The target is a sulfurtransferase from Gammaproteobacteria, or possibly one domain of it. The site is a largely helical surface with polar and charged side chains beside a pair of small alanines, and the binder is a nanobody of 114 residues. Nothing here has been tested in an assay: all structures and effects on binding are computed predictions.

Target sequence: MVLGIHDDDETKAFHDWTEAQAEALAQKMGLSLSDAHWQVIKFLRVQFENTGPSSRAHEVAEGLEERFAAEGGLKYLYRLFPGGPVTQGCQLAGVPVPPDSTNPSFGSVA

Starting nanobody: QVQLVESGGGLVQAGGSLRLSCAASGSTSSIDTMGWYRQAPGKQRELVAAINSGGRINYADSVKGRFTLSRDNAKNTVYLQMNSLKPEDTAVYYCNVTIYRSYWGQGTQVTVSS

Folding the sequences together gives this model.
């Protein structure tokens, strides 16, 4: 094993993730996960698996908007995830939340 | 990898019609969404129409009733029938597909003369 910076925490969280954990977290958020929610969660998981984490909330939001354009894009996504599709989606998907999704700029509210 | 080939653009007079095609090839079995975006000079890219794997279609308000999106699943091809064209429809039209990220065509120019 090469010693150095480990990215194991994000990789371990991704691999240890279960649908039961996501459902438990969703209940704490006040969400009941429908098939539509699961499509978003699974898209984010497949995206992370294939392209890795995004450092920008805008990049995640743009990808989601394009993927779900037929369903109504960002408006549709906020109906599913009222607390924010990037923040809530990534939390439920067990993938890293982009740092600027919960604090988009120092001292600013998104 | 997915490759996209757009065709069907060109010059048309206002009130006329064009039909755009976008054929997807490569690893197409996992395509979630296919559609068309457009970008006029000096403007941001905007959605025109998109269809998901289940056949649900969403249109931009500015094109509803004039444009029709359809898909041939056997050929992995989407078509955009554009009727009652207006000069404000002038743009480069881009095909877009998603799997785990977006894939874009190189664009086809549509010019609508008044």
């Amino acid at each position: 094993m090469v010693l150095g910076i480990h990215d194991d925490d994000e990789t371990k969280a991704f691999h240890d993730w279960t649908e039961a954990q996501a459902e438990a977290l969703a209940q704490k958020m006040g969400l009941s996960l429908s098939d539509a929610h699961w499509q978003v969660i699974k898209f984010l998981r497949v995206q992370f698996e294939n392209t890795g984490p995004s450092s920008r909330a805008h990049e995640v939001a743009e990808g989601l908007e394009e993927r779900f354009a037929a369903e109504g894009g960002l408006k549709y996504l906020y109906r599913l995830f009222p607390g924010g599709p990037v923040t809530q989606g990534c939390q439920l998907a067990g993938v890293p939340v982009p740092p600027d999704s919960t604090n988009p700029s120092f001292g600013s509210v998104a | 990898q997915v490759q996209l080939v757009e065709s069907g653009g060109g010059l048309v007079q206002a009130g006329g019609s064009l039909r755009l095609s976008c054929a997807a090839s490569g690893s197409t079995s996992s395509i979630d969404t296919m559609g068309w975006y457009r970008q006029a000079p000096g403007k941001q890219r905007e959605l025109v129409a998109a269809i998901n794997s289940g056949g649900r279609i969403n249109y931009a308000d500015s094109v509803k009733g004039r444009f029709t999106l359809s898909r041939d699943n056997a050929k992995n091809t989407v078509y955009l029938q554009m009727n009652s064209l207006k000069p404000e429809d002038t743009a480069v039209y881009y095909c877009n597909v998603t799997i785990y990220r977006s894939y874009w065509g190189q664009g086809t120019q549509v010019t609508v003369s008044s």

Numbering runs sequentially along each chain and follows no antibody scheme. On the target, the site comprises F43, V46, Q47, N50 and T51, together with E66, R67, A69, A70, E71 and the loop residue G72. Mutations are always in the binder.

## Trial 1: A50G+I51S

The A50G+I51S variant is expected to show far weaker binding than the starting design. In CDR2, A50 rests against the target's A69 and A70, while I51 only grazes A70. Both mutations remove nonpolar bulk, and the variant has no reliable pose to show which matters more.

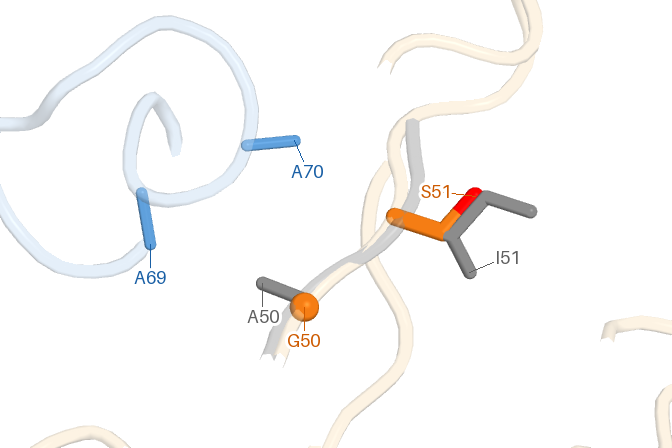
A50G+I51S overlaid on the earlier pose near target A69 and A70, with old side chains gray, new ones orange and target residues blue. Throughout, dashed lines are the polar contacts of just the one model drawn; the discussion ignores those that don't recur across predictions.

## Trial 2: T98R+Y100W

When T98R+Y100W is applied, predicted binding weakens sharply. In CDR3, T98 lies against the target's E66 and R67, while Y100 covers its V46, N50 and T51 and makes a backbone hydrogen bond to Q47. The larger replacements may crowd this surface, but their placement is uncertain.

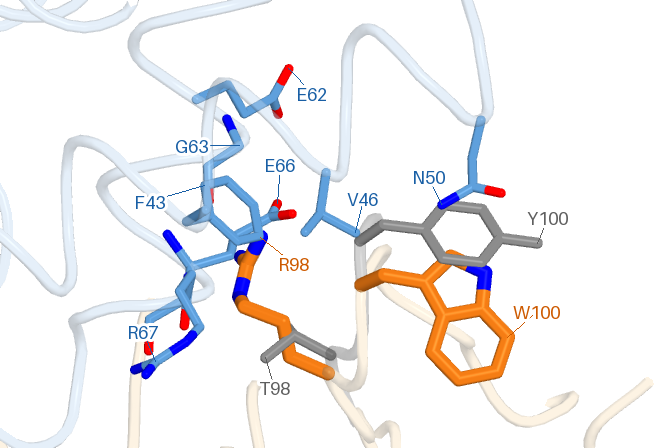
T98R+Y100W on the earlier pose, near target F43, V46, N50, E66 and R67.

## Trial 3: T33G+Y100G

Modeling suggests that the binder gains affinity with T33G+Y100G, which becomes the best design so far. In CDR1, G33 loses threonine's hydrogen bond to the backbone of target R67. G100 merely brushes the target's F43, V46, Q47 and N50. Lost contacts do not explain a gain, though glycine might let CDR3 settle more comfortably.

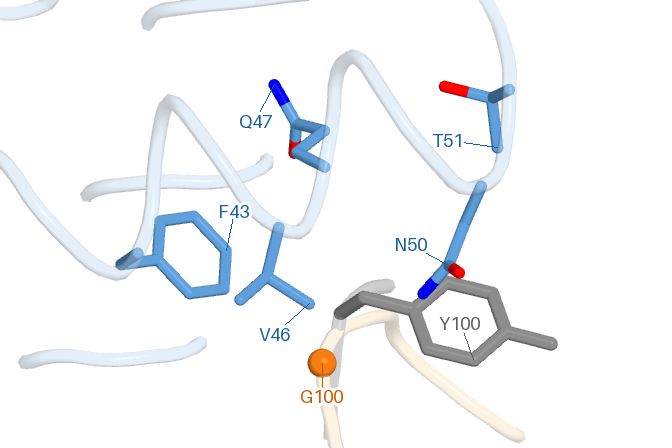
Y100G beside target F43, V46, Q47, N50 and T51.

## Trial 4: I51M+N58Y

The expectation is that I51M+N58Y greatly weakens binding. N58, in CDR2, hydrogen-bonds to the backbone of target A69 and leans on A70. Tyrosine is unlikely to reproduce that short polar link, but the complex is unresolved and the methionine may share the blame.

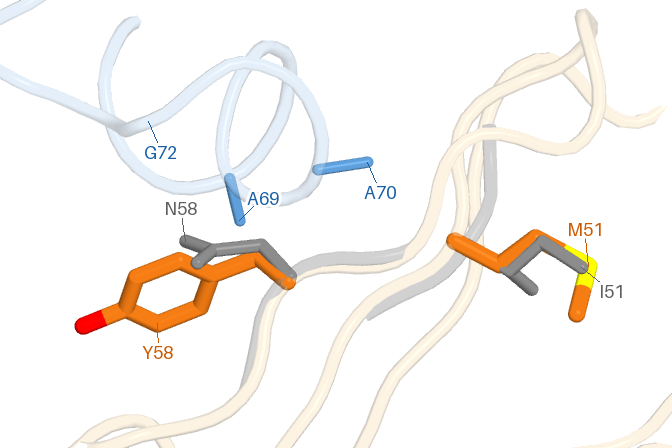
I51M+N58Y on the earlier pose, near target A69, A70 and G72.

## Trial 5: I51R+S102N

The I51R+S102N change seems to hurt predicted binding badly. It puts a charge at the nonpolar position 51 and replaces the CDR3 serine that hydrogen-bonds to target E66. No dependable pose emerges, and the two effects cannot be separated.

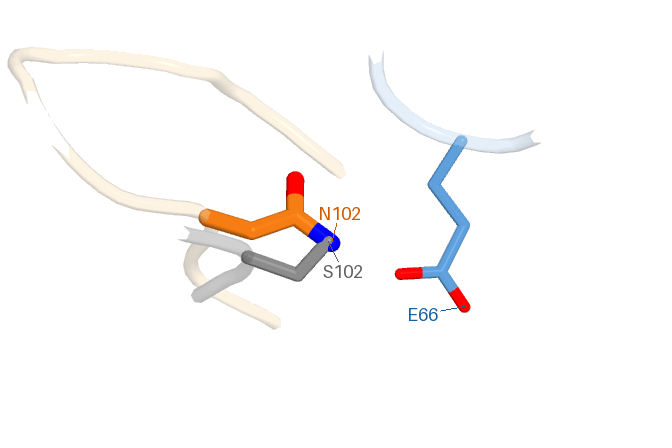
S102N on the earlier pose, beside target E66.

## Trial 6: N58K+G100F

Compared with the best design so far, N58K+G100F is predicted to reduce affinity greatly. Lysine replaces the amide bonded to the backbone of target A69, and phenylalanine returns a ring to the position facing F43 and V46. Either could be why the model finds no convincing complex.

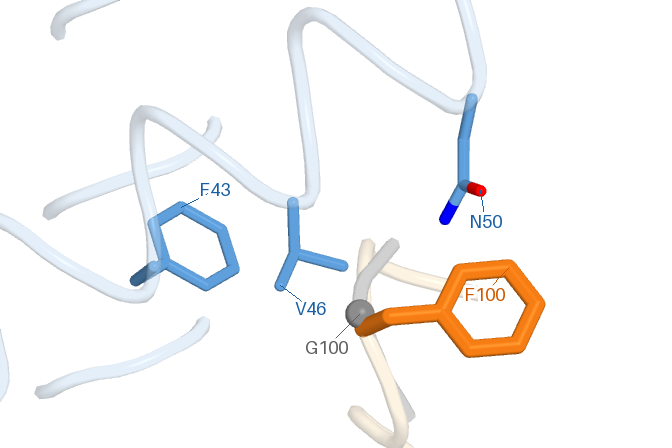
G100F on the earlier pose, near target F43, V46 and N50.

## Trial 7: G33T+I57T

The G33T+I57T variant is predicted to bind more strongly, and both mutations are carried forward. Restored T33 packs against target R67 and again bonds to its backbone, while T57 in CDR2 skims A70 as isoleucine did. Elsewhere, binder N52 stops packing against E71, and R56 loses its packing and backbone hydrogen bond with A70. The recovered hold on R67 is a plausible cause of the gain, although neither mutation is tested alone.

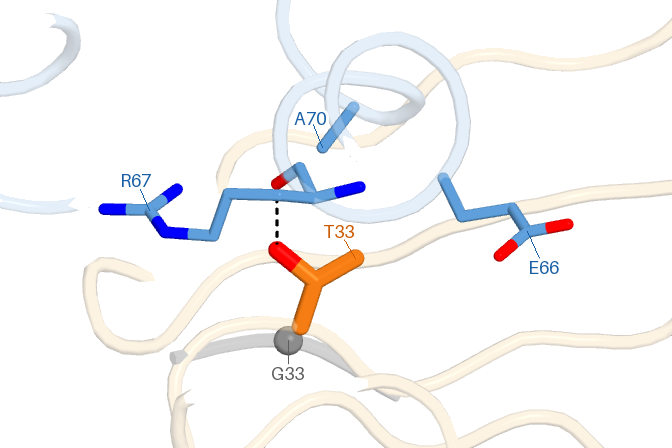
G33T beside target E66, R67 and A70.

## Trial 8: S102L

With S102L, binding is expected to weaken. Leucine lies against the target's G63 and E66 but cannot make serine's hydrogen bond to E66. Nonpolar contact is apparently a poor substitute for a hydroxyl beside this carboxylate.

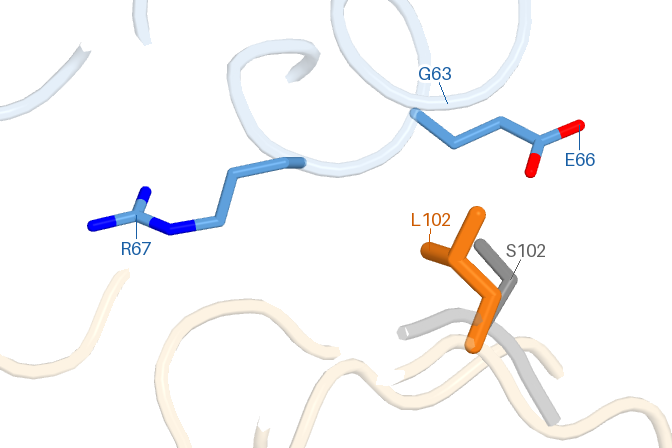
S102L beside target G63, E66 and R67.

## Trial 9: T33Y+G100I

Modeling suggests a large loss of affinity with T33Y+G100I. Tyrosine replaces the compact threonine bonded to target R67, and isoleucine adds a branched side chain opposite F43 and V46. Crowding at either place is possible, but the pose is too uncertain to tell.

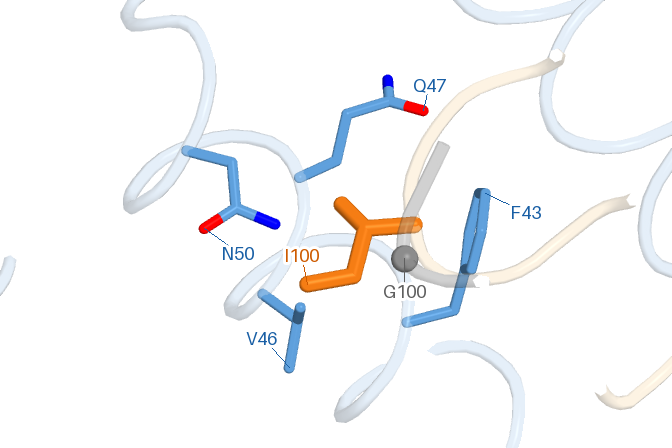
G100I on the earlier pose, near target F43, V46, Q47 and N50.

## Trial 10: A50L+R56K

A50L+R56K is expected to weaken binding severely. Leucine may be too large for the spot where binder A50 meets the target's two alanines. Lysine keeps the charge of R56, in CDR2, but may not match its packing against target E71 or its bond to that residue's backbone. No trustworthy pose settles the matter.

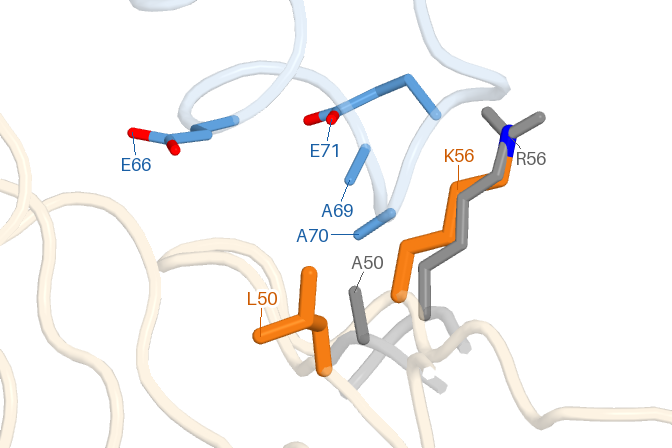
A50L+R56K near target E66, A69, A70 and E71.

## Trial 11: N52R

The N52R change seems very damaging to predicted binding. N52, in CDR2, sits against target A70 and hydrogen-bonds to E71. Arginine could in principle pair with that glutamate, yet the variant cannot be placed reliably, which suggests that fit matters more here than opposite charge.

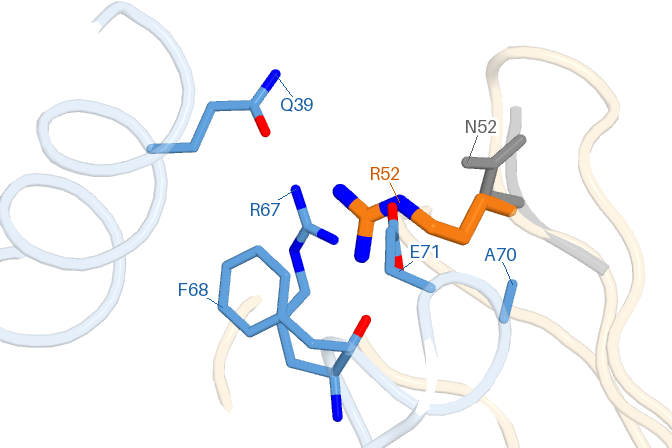
N52R on the earlier pose, near target R67, F68, A70 and E71.

## Trial 12: T98S

T98S is predicted to leave affinity about the same and is not adopted. Serine still lies against target R67 but no longer packs against E66, so threonine's extra methyl group appears to contribute little.

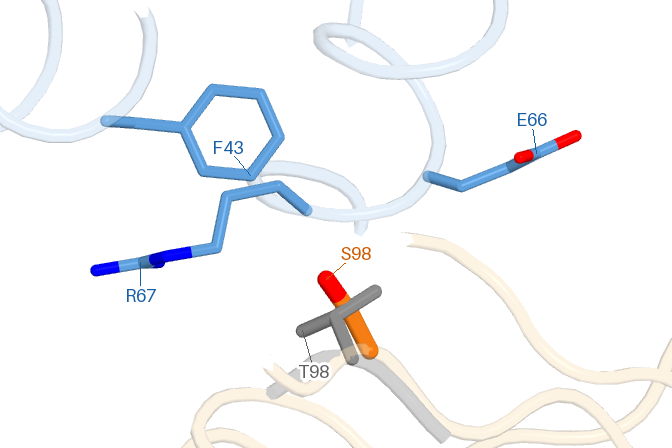
T98S near target F43, E66 and R67.

## Trial 13: N52S+S102T

The N52S+S102T variant is expected to bind more weakly than the best design so far. The shorter S52 loses the hydrogen bond to target E71 and hardly reaches A70. T102 keeps the bond to E66 and adds packing there, so the contacts point toward position 52.

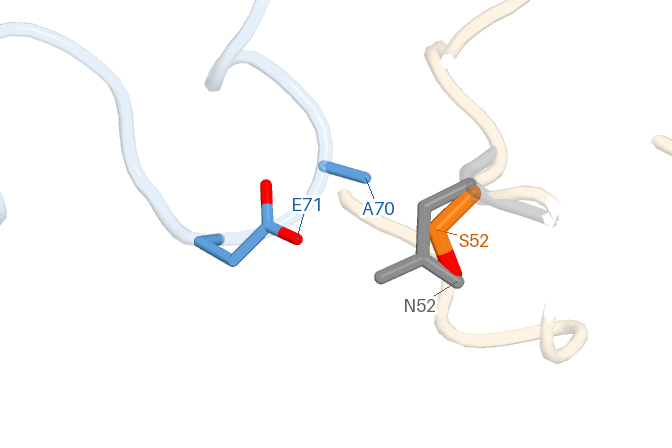
N52S beside target A70 and E71.

## Trial 14: A50P+G100V

When A50P+G100V is applied, computed affinity falls steeply. Proline removes a backbone NH and may distort the binder opposite target A69 and A70, while valine restricts a backbone that glycine leaves flexible. Both explanations are tentative, since no credible pose results.

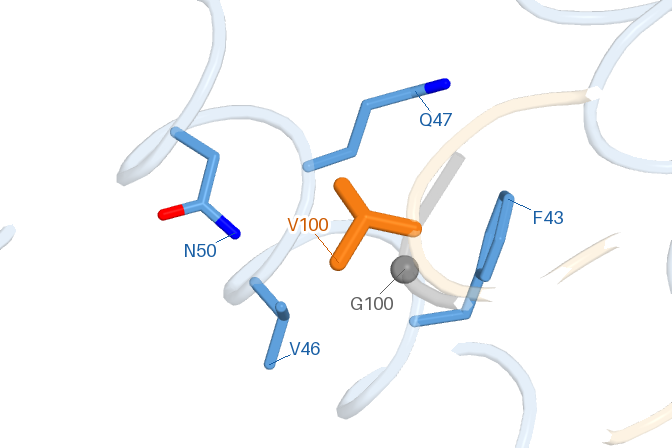
G100V near target F43, V46, Q47 and N50.

## Trial 15: D32T+S102Y

Modeling suggests that D32T+S102Y costs the binder much of its affinity. In CDR1, T32 still touches and hydrogen-bonds to target R67, but aspartate's salt bridge is gone. Y102 lies against G63 and E66 without serine's hydrogen bond. Losing both polar anchors probably accounts for the drop.

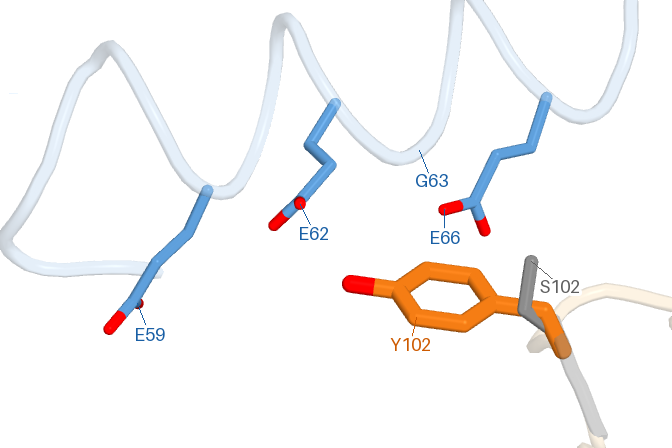
S102Y near target E59, E62, G63 and E66.

## Trial 16: R101K

The expectation is that R101K leaves binding essentially unchanged, and arginine stays. This CDR3 residue only brushes the target's F43 and T51, and lysine makes no steady contact, so there seems to be little to lose.

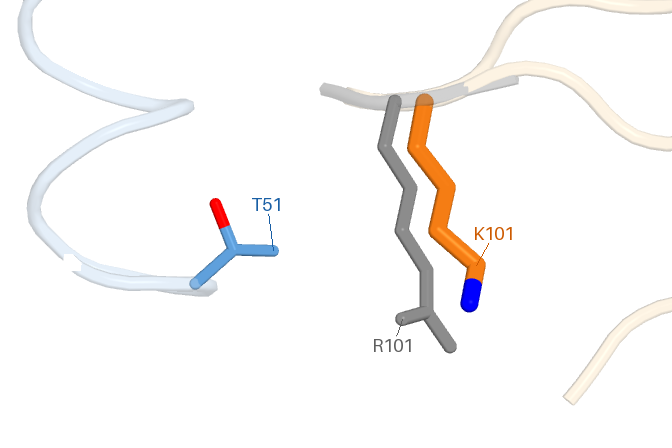
R101K near target T51.

## Trial 17: S102T

The S102T change seems to do little to predicted binding and is not kept. Threonine preserves the hydrogen bond to target E66, and its added packing brings no clear benefit. This implicates N52S in the loss seen in trial 13.

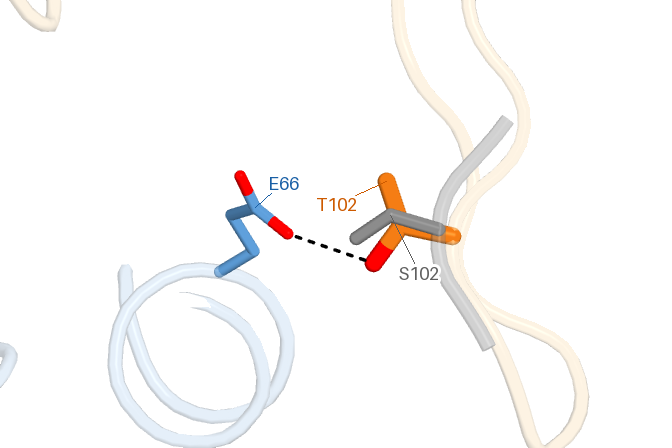
S102T beside target E66.

## Trial 18: T98P

T98P is predicted to enhance affinity and becomes the best design so far. Proline packs against target E66 and R67, as threonine did. Elsewhere, binder T33 gains another hydrogen bond to R67 and R101 gains one to the backbone of target N50, while framework W104 loses its packing against E66. The ring may hold CDR3 in a shape that favors the new bonds.

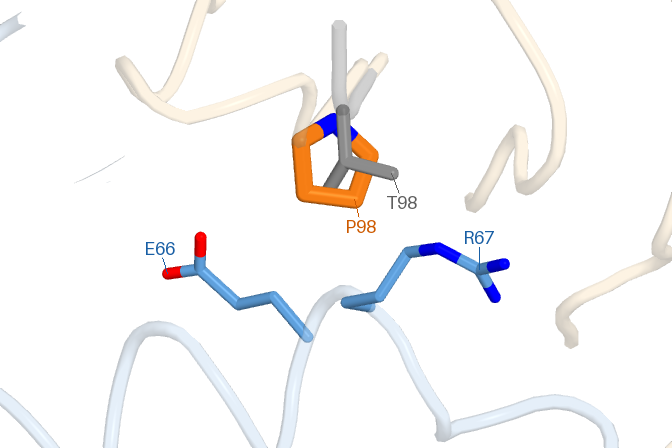
T98P beside target E66 and R67.

## Trial 19: I51Y

The I51Y variant is expected to show far weaker binding, and it has no reliable pose. Binder I51 scarcely meets target A70, so direct contact does not explain the loss. The isoleucine may instead support the shape of CDR2, which would fit the poor showing of the serine, methionine and arginine variants too.

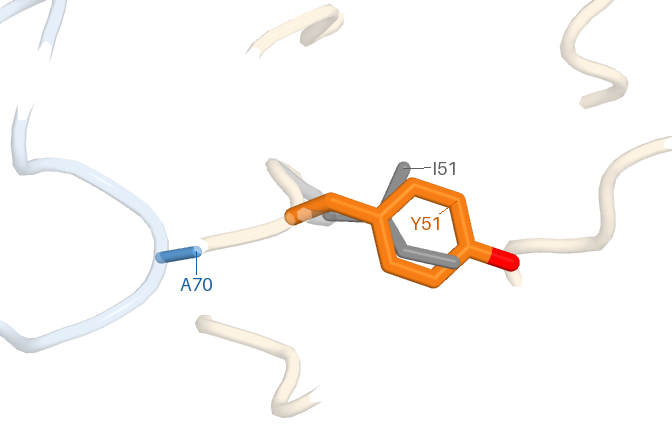
I51Y on the earlier pose, near target A70.

## What the target asks of a binder

The best design overall comes from trial 18 and differs from the start by I57T+T98P+Y100G. Its interface is modeled with confidence, and it is predicted to bind far better than the starting nanobody.

Final nanobody: QVQLVESGGGLVQAGGSLRLSCAASGSTSSIDTMGWYRQAPGKQRELVAAINSGGRTNYADSVKGRFTLSRDNAKNTVYLQMNSLKPEDTAVYYCNVPIGRSYWGQGTQVTVSS

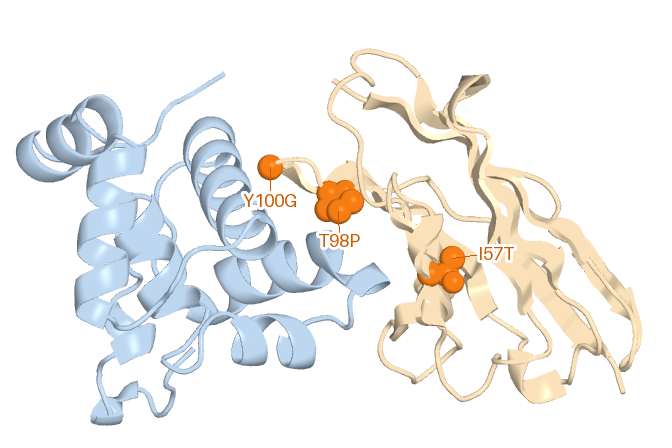
The final complex, with the target pale blue, the binder pale orange and side chains that differ from the start as orange spheres.

The predictions favor a compact, polar grip on the target's E66 to E71. Target R67 is met by an acid at binder position 32 and a hydrogen-bonding threonine at 33. Target E66 suits a small hydroxyl at 102, either serine or threonine. Proline is the best of the residues tried at 98, packing against both E66 and R67, and in its presence binder R101 reaches the backbone of target N50.

Around the target's A69 and A70, the favored binder keeps a small alanine at 50, framework L47, and N58 for its bond to the A69 backbone. Target E71 is held by R56 and by N52, where neither a shorter serine nor a longer arginine appears to serve.

The predictions argue against replacing binder I51, despite its slight contact, and against leucine or tyrosine at 102. They also lean toward glycine over bulky or branched residues at 100. That preference, like those at 32, 33, 50, 56 and 58, rests on paired mutations and is less certain. Across this site, well-placed hydrogen bonds and loop shape appear to count for more than added bulk.